Mutating a minibinder against a Fusarium avirulence protein

The target was an avirulence protein from Fusarium: MLLSLAIVSGLAALSQGYVLTAYKNADDCKAQGDTNYRIYEGDYDGCQTFGGQSGSTCTEYSNGGTIGPNTCSSDVWEVHSVALDGKTQISGAQLCYTCTYYTDEHCGSLNQSPQWYCDGWETGPKSFRCELAQSPSDC

The starting minibinder had 93 residues: SKEAEELIASLEGSDLSPTEKLRQLLTFMEKNYPDFLNEILGDGARMLGAKSFNNKEEMIAAQEKASDEDKTYITAYVIFKFKKHLREVAANQ

This is the structural model for those sequences.
Amino acid sequence: MLLSLAIVSGLAALSQGYVLTAYKNADDCKAQGDTNYRIYEGDYDGCQTFGGQSGSTCTEYSNGGTIGPNTCSSDVWEVHSVALDGKTQISGAQLCYTCTYYTDEHCGSLNQSPQWYCDGWETGPKSFRCELAQSPSDC
Amino acid sequence: SKEAEELIASLEGSDLSPTEKLRQLLTFMEKNYPDFLNEILGDGARMLGAKSFNNKEEMIAAQEKASDEDKTYITAYVIFKFKKHLREVAANQ
């Protein structure tokens, strides 16, 4: 780590958005065994496919995290769990992102999820979007 | 723009109330970023439980009646969205 995080502008930029971890073959957000997962980072608030890269930085890991980081492939996943860290600080307030998940690849068919630290599905989403919460109670 | 960034920095460093910060932000947007102001008025209406806001004065009045927590949240929300918008505008140049 650099001597001062105040000098590392990249670290400060990473704290200004969401970090969404999407698990292909785990429904409990646990990266172990042969688990494959992707990490989506940024502040893009449009529709994103779990496979395309259209607004977020996407990093892919496999084998429980022992293989990677790699740039995400274009393969569309049916995601079986997500872990969201959407908290960000600005102007003395904690803002947060909330995310909505969809069964199709184009954010057309809502697969509603509560805003939990980890959300899991037996039949999971193929697309998502994240946007700033409109109320602190939604955080 | 440099003027927008300076305004944001000044407001973030000031002791102004959340409502006064919001007033200055929306006034600046009205003059310099009118299409973005319309987006913010739409967001504000949803956040404040109004059907719509026709102008910045309606949003400011509604925010002034909100709880202290919601006042602070809404002003911080607007600052964050404006910073993001300024980045997007700069990237398209």

All structures and binding changes below were predicted by computation, and none was checked by measurement.

Variant 1 changed Ser52 to Lys and Asn54 to Lys in the starting binder, the first parent. Both loop residues lacked steady contact with the target. The predicted verdict was inconsequential, and the parent stayed. Neither lysine found a partner, so the added charge probably lay too far from the target to matter.

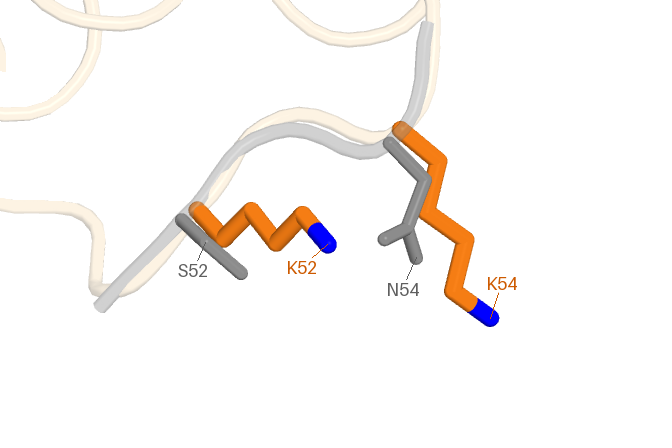
Binder Ser52 to Lys and Asn54 to Lys, with old side chains gray and new ones orange; target residues, blue in close-ups, are too distant to appear. These views use one predicted model apiece and draw its polar contacts as dashes; the text goes by what most predictions agree on, which may be fewer bonds.

Variant 2 combined Ile8 to Val, in helix 1, with Ser52 to Lys. Neither original residue consistently touched the target. The pair seemed to leave predicted affinity intact and was not kept. The new side chains also stayed out of contact, and a hydrogen bond from binder Glu12 to target Ser91 disappeared at no apparent cost.

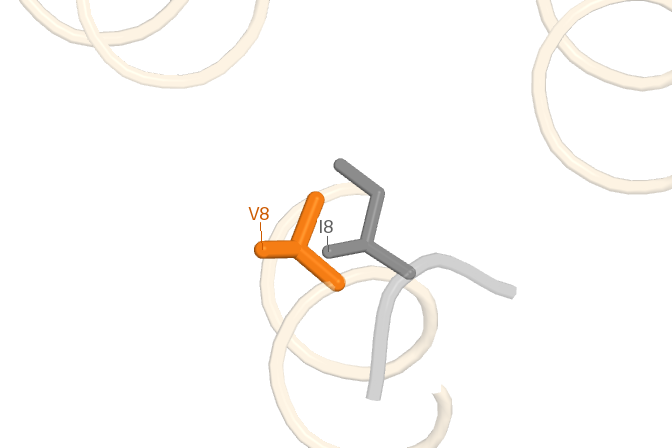
Binder Ile8 to Val, with no target residue near enough to draw.

Variant 3 carried Met47 to His in helix 3, plus Tyr73 to Phe and Lys83 to Val in helix 5. Met47 had touched target Gln134, while Lys83 had no steady partner. Tyr73 had rested against target Leu95, Ala133, Ser135 and Pro136, hydrogen bonding to the Ala133 backbone. Binding held steady, per model, and the parent stayed. In a shifted pose, His47 bonded to the target's Gln134 backbone and Val83 met target Leu11. Phe73 lost the hydrogen bond but kept most of its neighbors, suggesting that the ring mattered more than the hydroxyl.

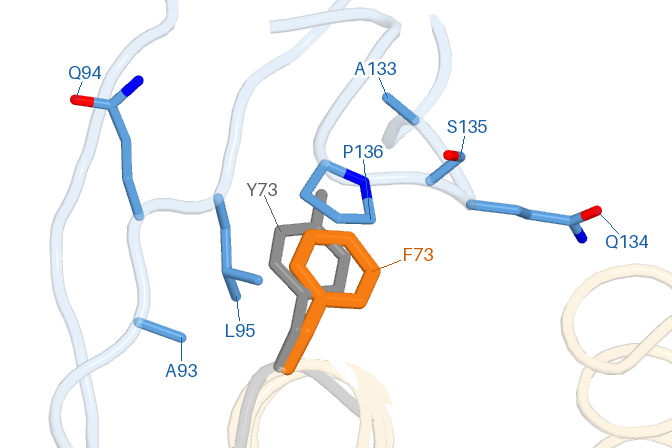
Binder Tyr73 to Phe near target Leu95, Ala133 and Pro136, with the old binder laid onto the new pose.

Variant 4 changed Met47 to Arg, beside target Gln134, and Tyr73 to Trp, against target Leu95 and Pro136. Benchmarked against the parent, it ranked far lower for predicted binding and was dropped. The binder could not be placed reliably. Tryptophan's double ring may have been too bulky, although the new charge at position 47 could also have been responsible.

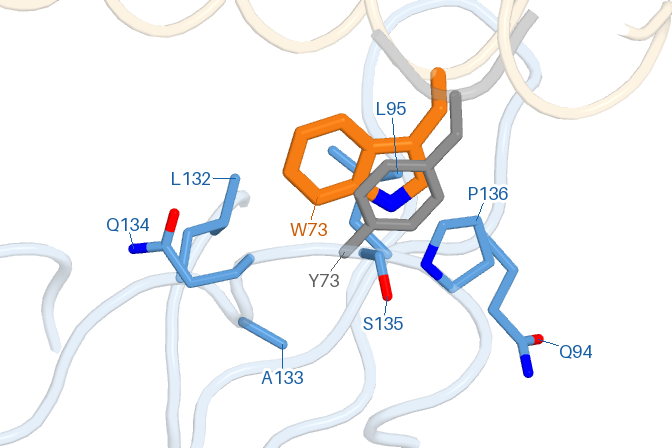
Binder Tyr73 to Trp near target Leu95, Leu132 and Pro136.

Variant 5 combined Glu12 to Thr, Arg46 to Leu and Glu69 to Tyr. Glu12 had bonded to target Ser91, Arg46 had grazed target Gln134, and Glu69 had lain against target Pro136. The computed binding verdict was steady, so the parent remained. Thr12 lost its contact, Leu46 settled against Gln134, and Tyr69 stayed on Pro136. These positions appeared tolerant of quite different chemistry.

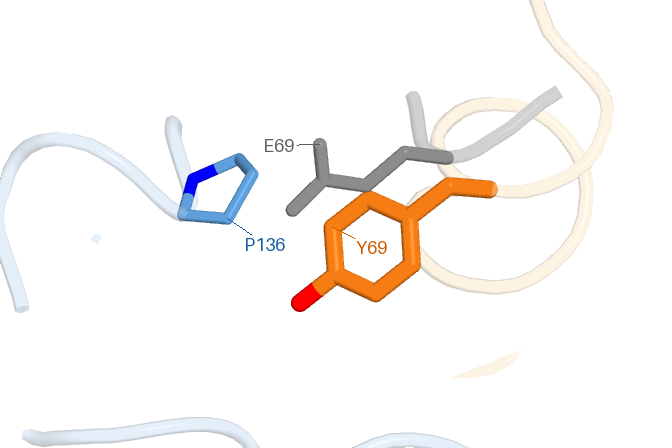
Binder Glu69 to Tyr beside target Pro136.

Variant 6 carried Arg46 to Ala, Tyr73 to Gln and Lys83 to Gly. Of the old residues, only Tyr73 had substantial contact, around target Leu95 and Pro136. The prediction was strongly detrimental, and the variant was discarded. No dependable complex emerged. Flexible, polar glutamine was probably a poor substitute for a ring on this nonpolar patch, and glycine may have destabilized helix 5.

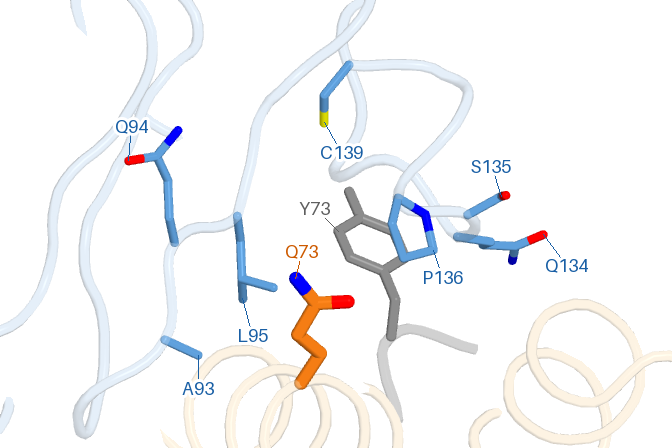
Binder Tyr73 to Gln near target Leu95, Ser135 and Pro136.

Variant 7 changed Met47 to Gln and Tyr77 to Met, at positions that touched target Gln134 and Leu132, respectively. Modelled affinity seemed unchanged, and the parent stayed. Gln47 hydrogen bonded to the Gln134 backbone, while Met77, in helix 5, lay against target Leu95 and Leu132. A flexible hydrophobic chain could apparently cover these leucines in place of a ring.

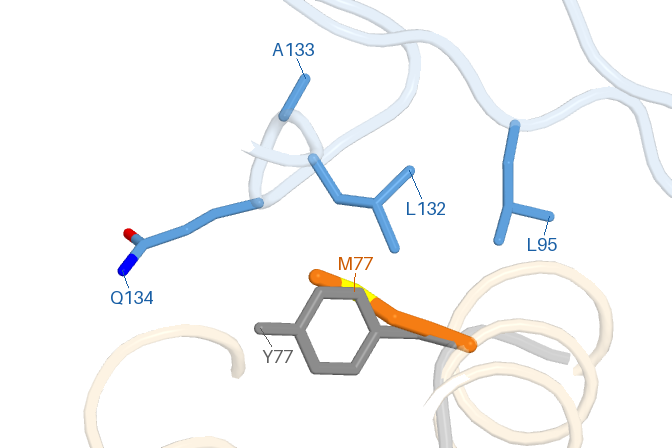
Binder Tyr77 to Met near target Leu95 and Leu132.

Variant 8 paired Tyr73 to Val with Lys81 to Val, replacing the ring on target Leu95 and Pro136 and a chain that touched target Leu132. Binding dropped sharply, per model, and neither mutation was kept. The binder's placement became uncertain. Valine is short and branches close to the backbone, so it may have both fallen short of the target and weakened the helix.

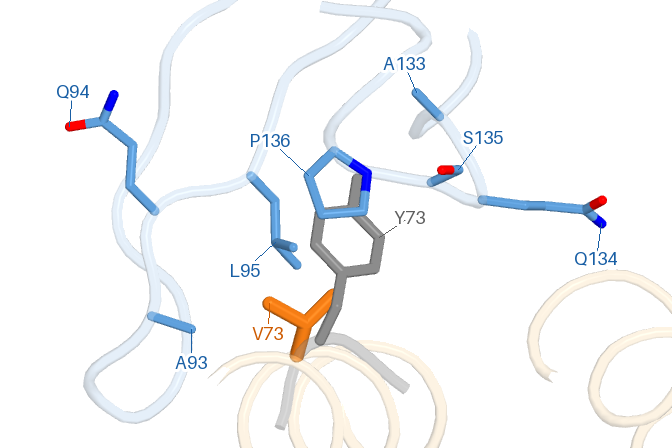
Binder Tyr73 to Val near target Leu95, Ala133 and Pro136.

Variant 9 combined Glu12 to Arg, Tyr77 to Gln and Lys83 to Arg. Glu12 had bonded to target Ser91, Tyr77 had covered target Leu132, and Lys83 had no regular contact. It ranked far below the parent for predicted binding and was set aside. With no reliable pose, contacts could not explain the result. Since methionine had been tolerated at 77, lost hydrophobic character there was one possible cause.

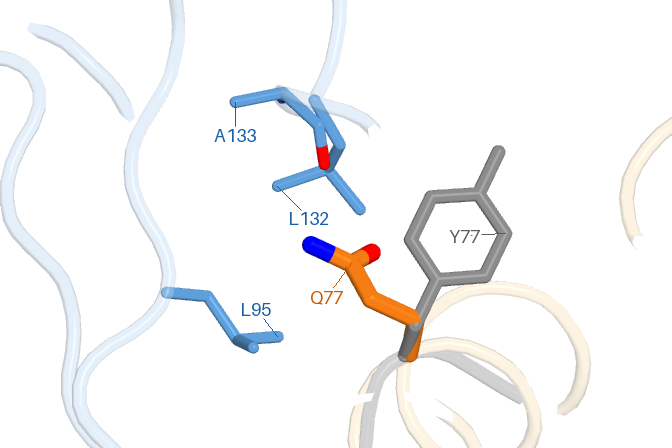
Binder Tyr77 to Gln, laid onto the parent's pose, near target Leu95, Leu132 and Ala133.

Variant 10 changed Tyr73 to Leu, Tyr77 to Phe and Phe80 to Ser along one face of helix 5. The tyrosines had covered target Leu95, Leu132 and Pro136, and Phe80 had sat among target Ile90, Leu95, Tyr97 and Leu132. The computed verdict was much worse binding, and the parent stayed. No convincing arrangement was found. Removing two rings probably stripped away too much hydrophobic surface.

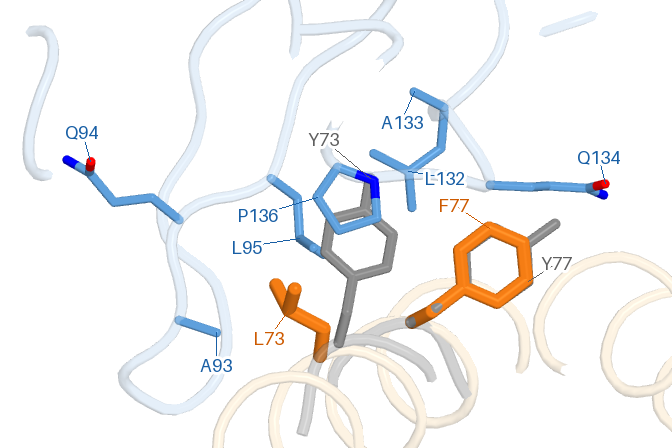
Binder Tyr73 to Leu and Tyr77 to Phe near target Leu95, Leu132 and Pro136.

Variant 11 carried Ser14 to Val in a loop, Lys21 to Val in helix 2, and Phe80 to Tyr. Only Phe80 had steady contact, with target Ile90, Leu95, Tyr97 and Leu132. The predicted verdict was strongly beneficial, and this variant became the parent. Tyr80 kept those neighbors, reached target Ser15 and Thr88, and hydrogen bonded to Tyr97. Neither valine engaged the target. The likeliest explanation was that tyrosine added a polar anchor while preserving the ring's packing, though the three mutations were not separated.

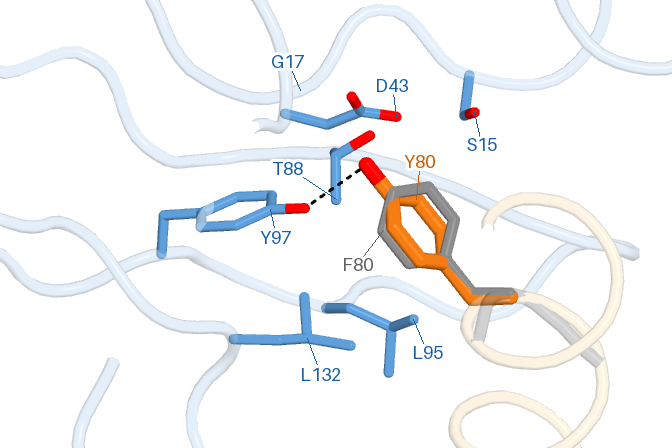
Binder Phe80 to Tyr near target Thr88, Leu95 and Tyr97, with the old binder laid onto the new pose.

Variant 12 changed Tyr80 to Phe and Lys83 to Gln. In the new parent, Tyr80 bonded to target Tyr97, and Lys83 lay against target Leu11 and Ile90. The pair seemed to diminish predicted affinity and was dropped. The pose moved, Phe80 retained hydrophobic contacts without the hydrogen bond, and Gln83 only brushed Leu11. Either loss could have contributed.

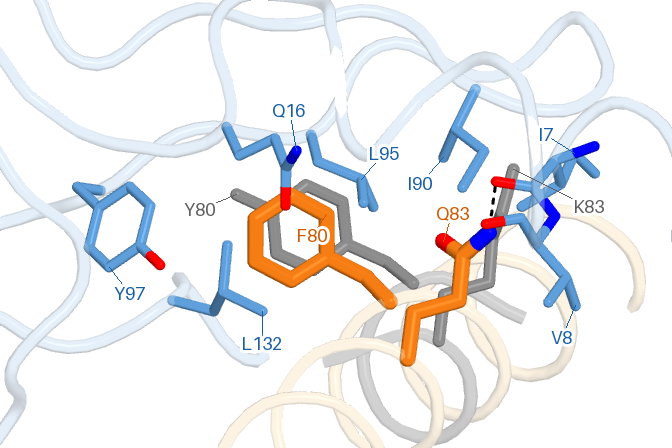
Binder Tyr80 to Phe and Lys83 to Gln near target Ile90, Leu95 and Tyr97.

Variant 13 paired Met29 to Ile, at a helix 2 position out of contact, with Tyr80 to Phe, beside target Tyr97. Binding fell, per model, so the parent remained. Again the pose shifted and the bond to Tyr97 was absent. Both reversions had retained Val14 and Val21, which strengthened the inference that the Tyr80 hydroxyl contributed to the earlier gain.

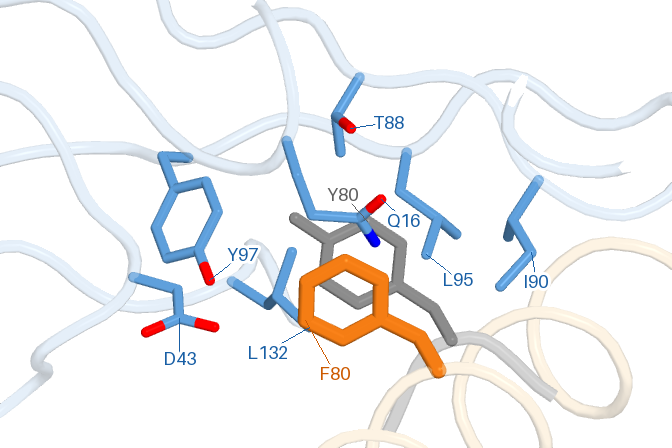
Binder Tyr80 to Phe near target Ile90, Tyr97 and Leu132.

Variant 14 combined Tyr73 to Leu with Lys84 to Asn. Tyr73 had engaged target Leu95 and the loop from Ala133 to Pro136, while Lys84 had touched target Asp43 and formed a salt bridge with target Asp45. Against the parent, it ranked lower for predicted binding and was not kept. Leu73 reached only Leu95, and Asn84 bonded to the backbones of both aspartates. The binder shifted, taking Tyr80 off target Thr88, Ile90 and Leu95. The new bonds apparently could not offset the lost packing and charge pairing.

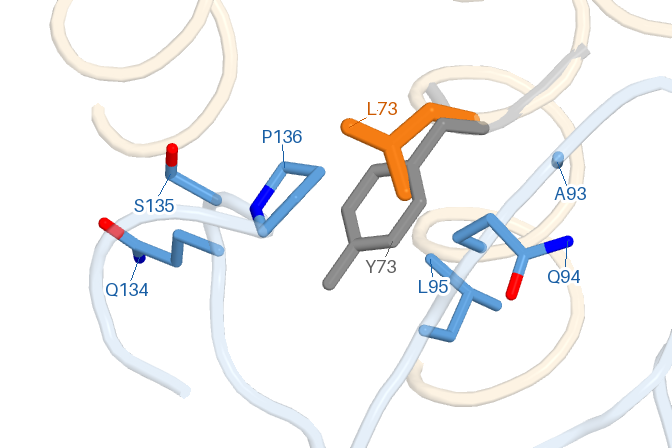
Binder Tyr73 to Leu near target Leu95 and Pro136, with the old binder laid onto the new pose.

Variant 15 changed Lys51 to Pro and Tyr73 to Phe. Lys51 sat in a loop without steady target contact, and Tyr73 bonded to the target's Ala133 backbone. The computed binding verdict was improved, making this the parent. Phe73 gave up that bond but stayed against target Leu95, Gln134, Ser135 and Pro136. Binder Arg46 and Tyr77 gained hydrogen bonds to Gln134, and binder Ala76 met Leu95. Losing the hydroxyl may have let the helix settle, or Pro51 may have stiffened its loop. Phe73 had brought no net gain in variant 3, so credit remained uncertain.

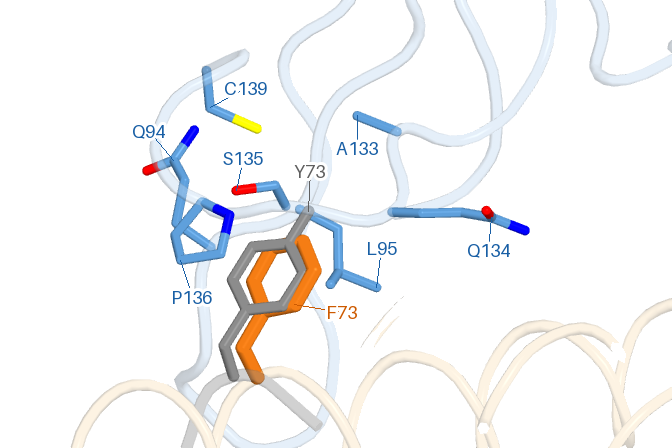
Binder Tyr73 to Phe near target Leu95, Gln134 and Pro136.

Variant 16 carried Met47 to Tyr and Ala76 to Tyr, at positions touching target Gln134 and Leu95, respectively. The predicted effect was severely detrimental, and the parent stayed. The complex had no trustworthy geometry. A large ring replacing the closely packed alanine may have held helix 5 off the target, though Tyr47 could not be excluded as a cause.

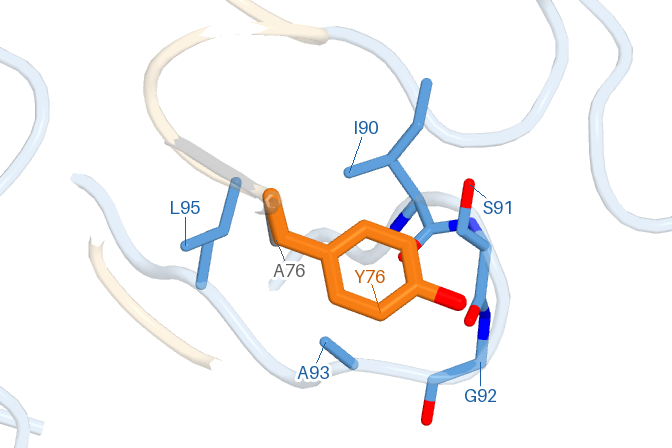
Binder Ala76 to Tyr, laid onto the parent's pose, near target Ile90, Ala93 and Leu95.

Variant 17 combined Ile79 to Val, Lys83 to Arg and Lys84 to Met. Ile79 and Lys83 had rested on target Ile90, and Lys84 had paired with target Asp45. Modelled affinity seemed greatly diminished, and the variant was discarded. Val79 and Arg83 touched target Ile7 and Leu11 instead of Ile90, while Met84 only skimmed target Asp43, Asp45 and Tyr97. Losing both the salt bridge and this Ile90 packing plausibly explained the fall.

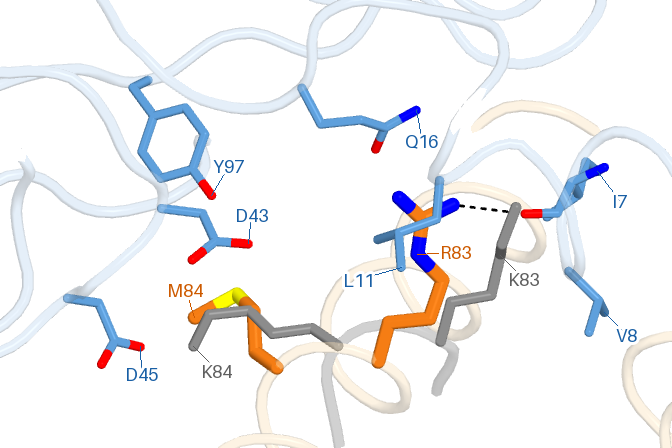
Binder Lys83 to Arg and Lys84 to Met near target Leu11, Asp43 and Asp45.

Variant 18 changed Phe73 to Asp, Tyr77 to Asn and Lys84 to Arg. The rings had covered target Leu95, Leu132 and Gln134 through Pro136, and the lysine had bridged to target Asp45. Binding dropped steeply, per model, and the parent remained. No binding mode could be assigned with confidence. Arginine preserved the positive charge, so the short polar replacements for the rings were the likelier cause.

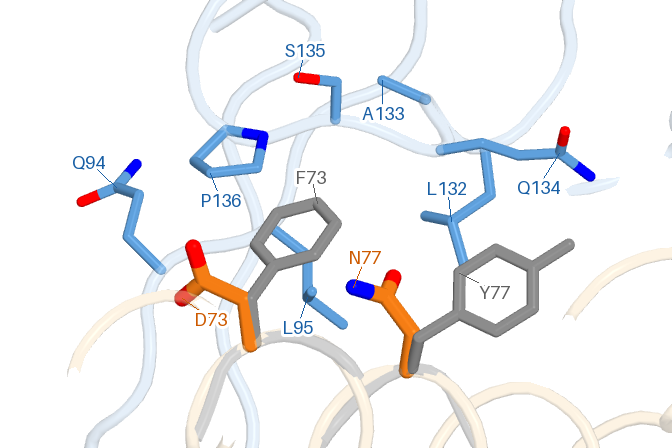
Binder Phe73 to Asp and Tyr77 to Asn, laid onto the parent's pose, near target Leu95, Leu132 and Pro136.

Variant 19 paired Phe73 to Ile with Lys84 to Leu, replacing the ring on target Leu95 and Pro136 and the partner of target Asp45. It ranked far lower than the parent for predicted binding and was dropped. Its position on the target was unresolved. Isoleucine probably could not mimic the flat ring, and leucine offered no charge to the acidic loop.

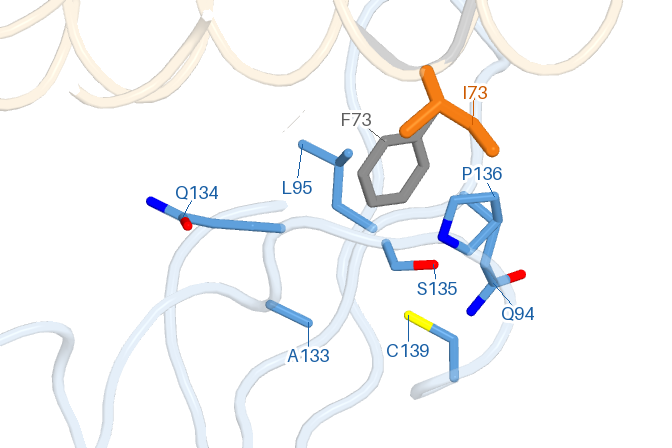
Binder Phe73 to Ile, laid onto the parent's pose, near target Leu95, Gln134 and Pro136.

The best design was variant 15, which ranked far above the start for predicted binding and had a confidently modelled interface. It carried Ser14 to Val, Lys21 to Val, Lys51 to Pro, Tyr73 to Phe and Phe80 to Tyr.

Its sequence was: SKEAEELIASLEGVDLSPTEVLRQLLTFMEKNYPDFLNEILGDGARMLGAPSFNNKEEMIAAQEKASDEDKTFITAYVIYKFKKHLREVAANQ

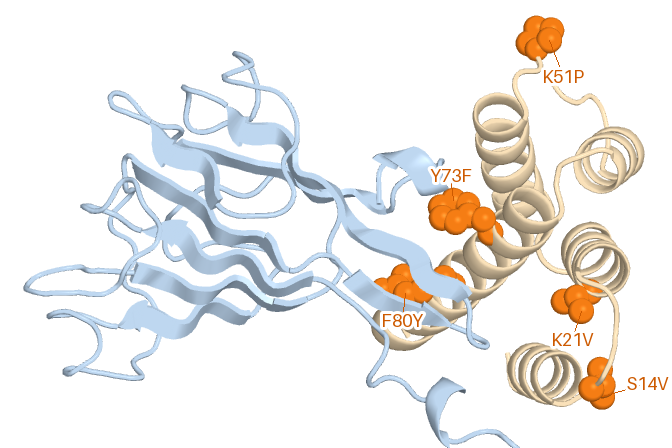
The final complex, with the target pale blue, the binder pale orange and side chains that differ from the start as orange spheres.

The predictions favored a binder that laid helix 5 across the target's hydrophobic Ile90, Leu95 and Leu132. At binder position 80 they preferred tyrosine, which covered that patch and hydrogen bonded to target Tyr97 and, in the final design, the target's Gly17 backbone. At 73 they favored a single aromatic ring, Phe or Tyr, against target Leu95 and Pro136. Between these sat a small Ala76 and a large, mostly nonpolar residue at 77, either Tyr or Met. Binder Ile79 and Lys83 covered target Ile90, while binder Lys84 and Arg87 supplied positive charge to target Asp45 and Asp43. Binder positions 46, 47 and 69, at the edge, accepted some variety.

The predictions disfavored variants with tryptophan or a nonaromatic residue at 73, bulk at 76, a polar amide at 77, serine at 80, or an uncharged residue at 84. Each of these came with other mutations, so the best-supported caution was the one that recurred most, against giving up the single aromatic ring at binder position 73.